# Substitutions in a minibinder against an archease domain-containing protein

The target was an archease domain-containing protein from Chloroflexota.

Target sequence: MAYTGLVNDAPFEEVEHTADWALRARGGDLASLMVNAARGMLSLMQVVPAPGPRRWTSLTLQAGDPAALLVRWLEELLFRMETRGVAFTDFHVALPDSQTLQATVEETGIASMGHGIKAVTYHGLQVESTPAGVQATIVFDV

Starting minibinder: QKTPKERILESLERLFRAVYFFFKDLFLRVDELEDKVLKALGASNQSVRDFFQAILDDLDRLRQAYQNFLSYAIAFVRSQ

All complex structures were predicted, and each effect on binding was judged from the computed interface rather than measured.

## 1. Tyr72 to Ala

Changing Tyr72 to Ala in helix 2 was predicted to impair binding relative to the template (the best design so far, initially the starting sequence). Tyrosine had rested against target Gln62, Ala63 and Gly64, whereas alanine only grazed Gly64, probably leaving this patch poorly covered. The substitution was not retained.

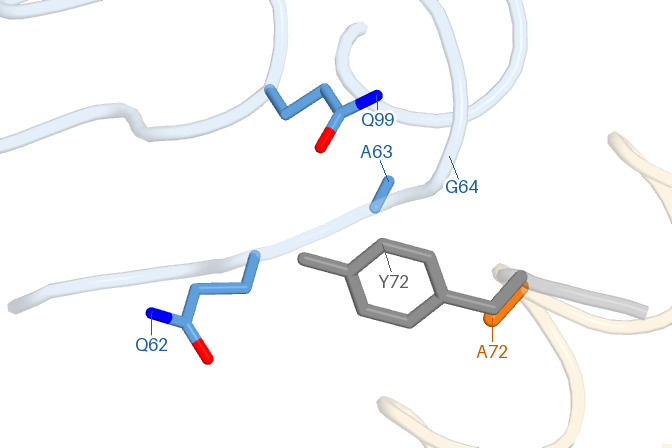
Tyr72 to Ala, with the old side chain gray, the new one orange, and target Gln62, Ala63, Gly64 and Gln99 blue. Here and below, any dashes link polar atoms that lie close in one sampled model; a bond that most other predictions lack is treated as absent in the text.

## 2. Arg63 to Met and Ala75 to Leu

Arg63 to Met and Ala75 to Leu, both in helix 2, gave a much poorer predicted binder. In the template, Arg63 formed a salt bridge with target Glu76 and touched Phe79, while Ala75 sat against target Gly64 and Asp65. The design could not be placed reliably on the target, and neither substitution could be singled out.

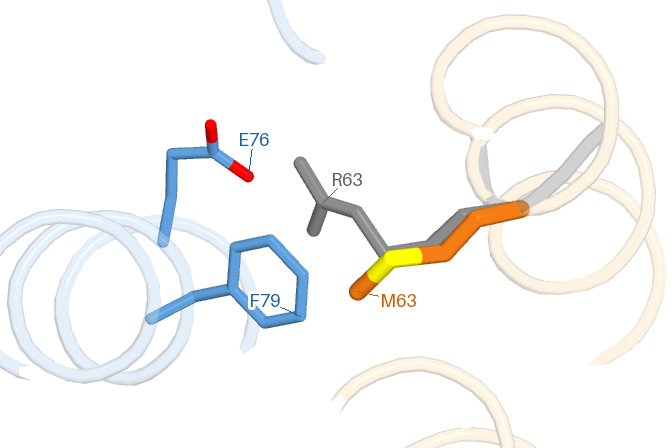
Arg63 to Met, overlaid on the template's pose, with target Glu76 and Phe79.

## 3. Gln67 to Arg

The predicted effect of Gln67 to Arg in helix 2 was strongly negative. Arginine kept glutamine's contact with target Arg72 and added a salt bridge to Glu75, but brought positive charge close to Arg72. Binder Phe16 and Ser71 also lost contact with that residue. Repulsion and disturbed packing plausibly outweighed the new bridge.

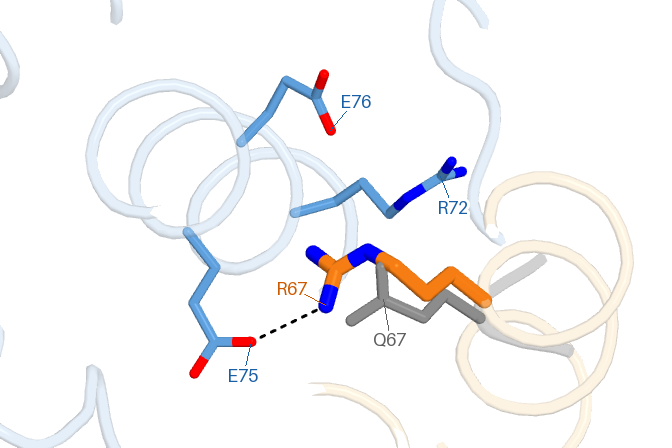
Gln67 to Arg, with target Arg72, Glu75 and Glu76.

## 4. Asp31 to His and Arg78 to Ile

With Asp31 to His in helix 1 and Arg78 to Ile in helix 2, the modelled interface deteriorated sharply. Histidine hydrogen-bonded to the backbone of target Thr83, which aspartate had scarcely reached. Isoleucine lost arginine's hydrogen bond to the backbone of target Leu125 and found no stable partner. That loss may have dominated, although it was not tested alone.

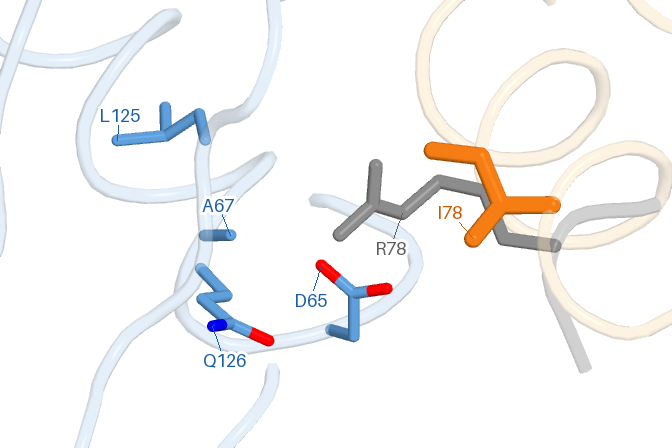
Arg78 to Ile, with target Asp65, Ala67, Leu125 and Gln126.

## 5. Lys24 to Met and Arg63 to Trp

Combining Lys24 to Met in helix 1 with Arg63 to Trp in helix 2 was predicted to impair binding severely. Lys24 had lain against target Phe79 and Glu82, and Arg63 had paired with target Glu76. No dependable binding mode emerged, possibly because both substitutions removed positive charge facing acidic residues.

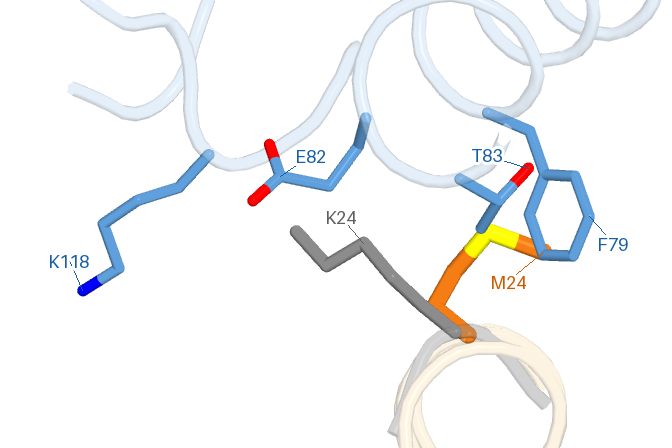
Lys24 to Met, overlaid on the template's pose, with target Phe79, Glu82, Thr83 and Lys118.

## 6. Ser71 to Thr

The design carrying Ser71 to Thr in helix 2 was predicted to bind more weakly. Threonine preserved serine's contacts with target Ala63 and Arg72, reached Ala68 and hydrogen-bonded to the Gly64 backbone. Binder Asn68 also gained contact with target Gln62. These additions did not explain the decline.

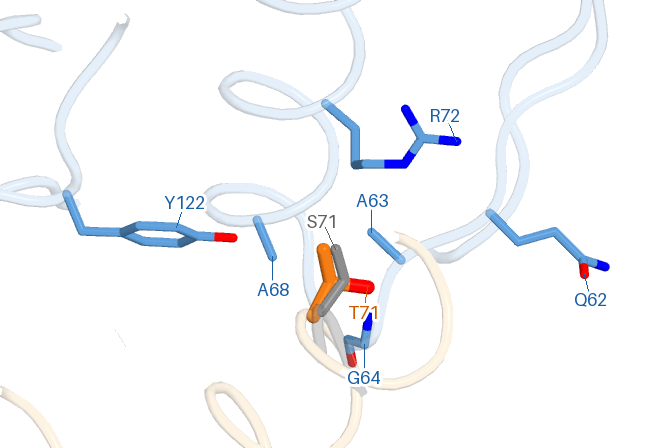
Ser71 to Thr, with target Ala63, Gly64, Ala68 and Arg72 among the surrounding residues.

## 7. Ala75 to His

Ala75 to His in helix 2 had a negative predicted effect. Like alanine, histidine lay against target Gly64 and Asp65, and it added a hydrogen bond to Asp65. The contacts revealed no clear cause, though a larger side chain may be harder to accommodate against this loop.

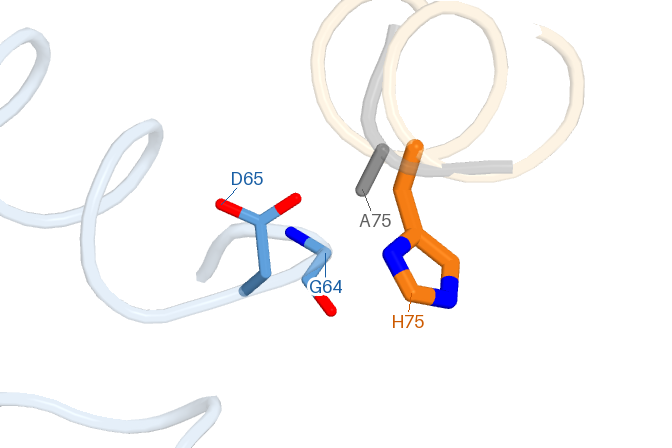
Ala75 to His, with target Gly64 and Asp65.

## 8. Tyr72 to Asp and Ala75 to Leu

Together, Tyr72 to Asp and Ala75 to Leu in helix 2 produced a far poorer predicted binder. The original residues had covered the target from Gln62 to Asp65. Neither replacement held a consistent contact, and binder Ser71 separated from target Ala63. Loss of the aromatic ring, extra bulk at binder position 75, or both may have loosened this region.

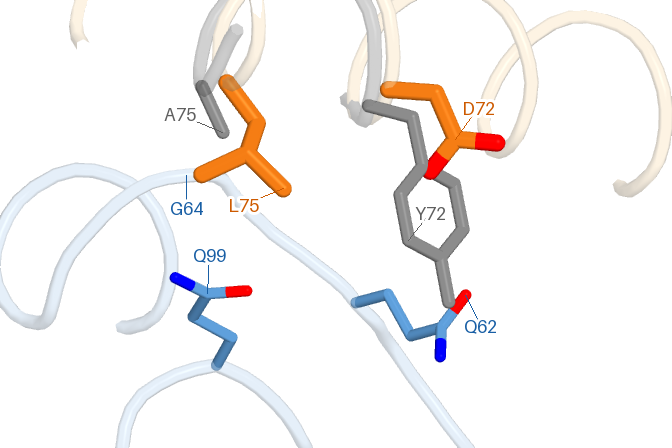
Tyr72 to Asp and Ala75 to Leu, with the template overlaid on the new pose beside target Gln62, Gly64 and Gln99.

## 9. Ile74 to Asp

The modelled interface deteriorated greatly on changing Ile74 to Asp in helix 2. Isoleucine had packed against target Tyr122, but aspartate made no lasting contact and the binder adopted another pose. This suggested that a nonpolar side chain against the tyrosine helped position the helix.

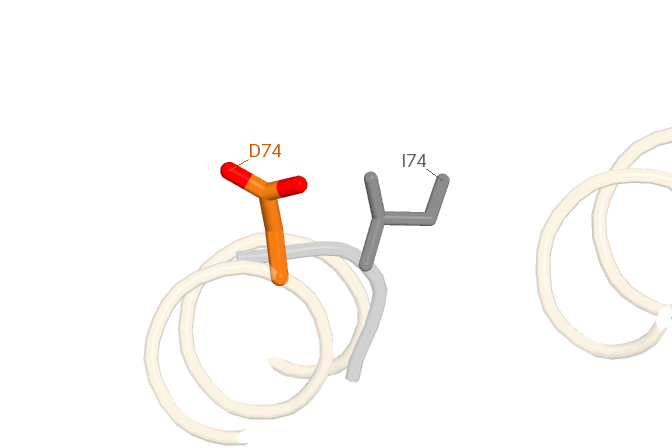
Ile74 to Asp, with the template overlaid on the new pose and no target residue near enough to draw.

## 10. Phe23 to Tyr

Phe23 to Tyr in helix 1 left predicted binding essentially unchanged. Either ring met target Phe79, so the added hydroxyl appeared to be tolerated without benefit. Elsewhere, binder Asp60 came near the similarly charged target Glu76. The starting sequence remained the template.

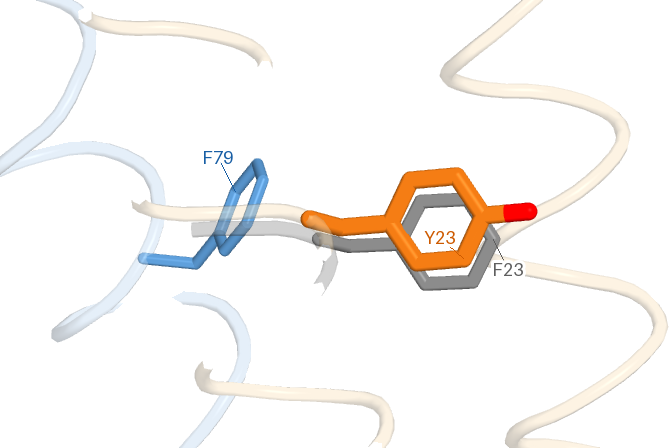
Phe23 to Tyr, with target Phe79.

## 11. Phe16 to Tyr and Ile74 to Lys

A design pairing Phe16 to Tyr in helix 1 with Ile74 to Lys in helix 2 was predicted to bind far more weakly. Phe16 had nestled among target Val71, Arg72, Glu75 and Tyr122. In the altered pose, tyrosine met target Phe79 and Thr83 instead, while lysine failed to maintain isoleucine's contact with target Tyr122. Added polarity at either position could have displaced the binder.

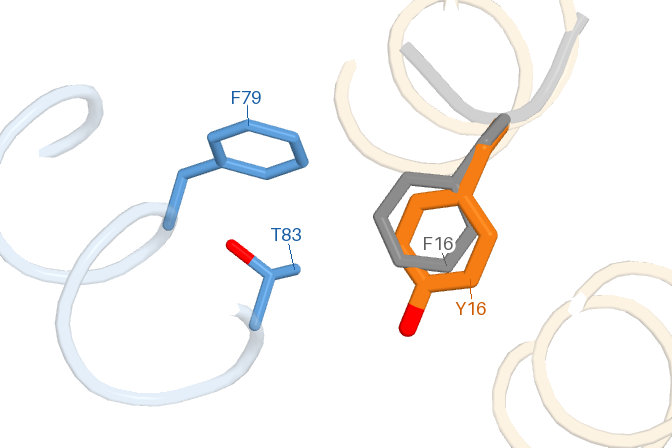
Phe16 to Tyr, with the template overlaid on the new pose beside target Phe79 and Thr83.

## 12. Arg63 to Glu

Arg63 to Glu in helix 2 had a large negative predicted effect. No trustworthy pose was obtained, but the reversal would replace the salt bridge to target Glu76 with repulsion. Because the designs with methionine or tryptophan here also lacked a reliable pose, arginine's positive charge was probably important.

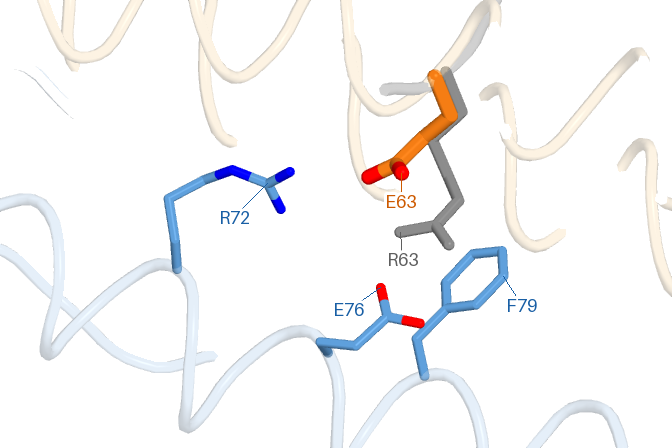
Arg63 to Glu, with target Arg72, Glu76 and Phe79.

## 13. Phe16 to Ile

Changing Phe16 to Ile in helix 1 was predicted to impair binding greatly. The binder shifted, leaving isoleucine against target Thr83, away from phenylalanine's site at Val71, Arg72, Glu75 and Tyr122. Hydrophobicity alone seemed insufficient, and the ring's size and flat shape probably mattered.

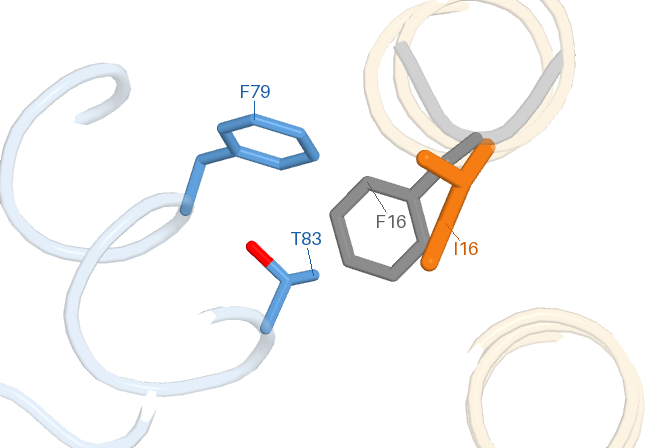
Phe16 to Ile, with the template overlaid on the new pose beside target Phe79 and Thr83.

## 14. Tyr72 to Arg and Arg78 to Glu

Tyr72 to Arg with Arg78 to Glu, both in helix 2, yielded a much poorer predicted binder. Its placement was too uncertain to assign contacts. The substitutions removed the ring covering target Gln62 to Gly64 and the hydrogen-bond donor to the target Leu125 backbone, and either loss may have contributed.

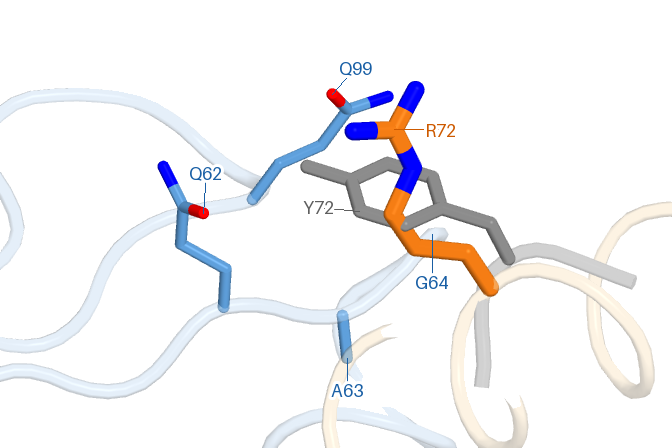
Tyr72 to Arg, with target Gln62, Ala63, Gly64 and Gln99.

## 15. Gln64 to Asn

With Gln64 to Asn in helix 2, the modelled interface improved. Glutamine had hydrogen-bonded to target Arg72 and Glu76; asparagine kept the Arg72 bond and exchanged Glu76 for the backbone of target Thr60. Binder Tyr20 and Asn68 gained hydrogen bonds to the target backbone at Leu78 and Gln62, respectively.

The shorter amide may have seated the helices better, offsetting lost packing of binder Phe21 against target Lys118 and binder Lys24 against target Phe79, as well as the approach of binder Asp60 to target Glu76. This design became the template.

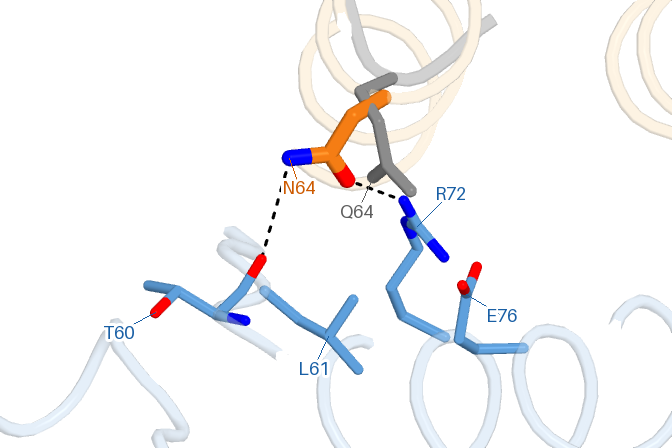
Gln64 to Asn, with target Thr60, Leu61, Arg72 and Glu76.

## 16. Arg17 to Trp and Gln67 to Met

Adding Arg17 to Trp in helix 1 and Gln67 to Met in helix 2 gave a design predicted to bind more tightly than the Asn64 template. Arginine had touched only target Ala119, whereas tryptophan spanned Glu75, Ala119 and Val120 and hydrogen-bonded to the Val120 backbone. Methionine kept glutamine's contact with target Arg72 and extended to Glu75 without adding charge.

Binder Phe16, Tyr20 and Phe21 gained packing against target Val71, Glu75 and Lys118, respectively, while binder Phe16 and Tyr72 lost packing against target Arg72 and Gln99. Broader coverage by uncharged side chains plausibly explained the gain, though neither substitution could be credited separately. Both were retained.

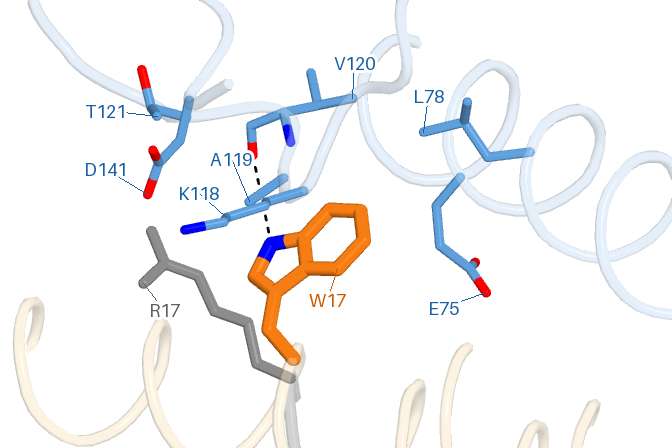
Arg17 to Trp, with target Glu75, Ala119 and Val120 among the surrounding residues.

## Best design and target preferences

The best design combined Arg17 to Trp, Gln64 to Asn and Gln67 to Met. It was a far better predicted binder than the starting sequence, and its interface was modelled with confidence.

Final sequence: QKTPKERILESLERLFWAVYFFFKDLFLRVDELEDKVLKALGASNQSVRDFFQAILDDLDRLRNAYMNFLSYAIAFVRSQ

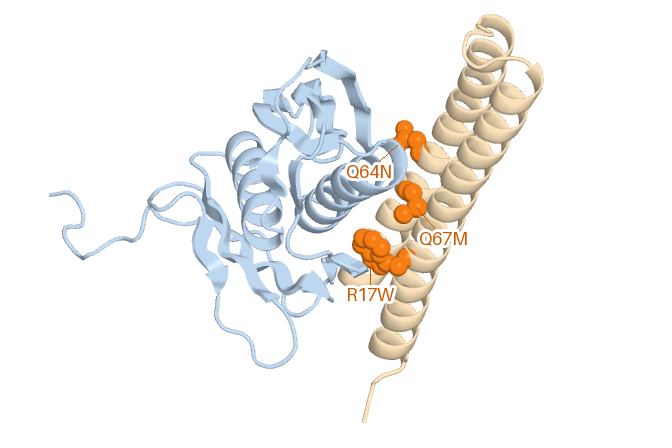
The final complex, with the target pale blue, the binder pale orange and the substituted side chains as orange spheres.

On helix 1, the predictions favored an aromatic face. Phe16 sat against target Val71 and Glu75, and Trp17 reached the target strand at Ala119 and Val120. Binder Tyr20, Phe23 and Phe27 gathered around target Phe79, with tyrosine serving about as well at position 23. Nearby, binder Lys24 formed a salt bridge with target Glu82.

On helix 2, they favored a positive Arg63 opposite target Glu75 and Glu76, a short amide at 64 and, alongside Trp17, an uncharged methionine at 67. Further along, they preferred small residues at 71 and 75, tyrosine at 72 over target Gln62 to Gly64, and a nonpolar Ile74 against target Tyr122. Support for Arg78 as a donor to the target Leu125 backbone came only from paired substitutions.

The predictions argued against replacing binder Phe16 or Arg63, removing the ring at 72, introducing charge at 74, or placing a positive residue at 67 beside target Arg72. Enlarging binder positions 71 or 75 was also disfavored, even when it added a hydrogen bond.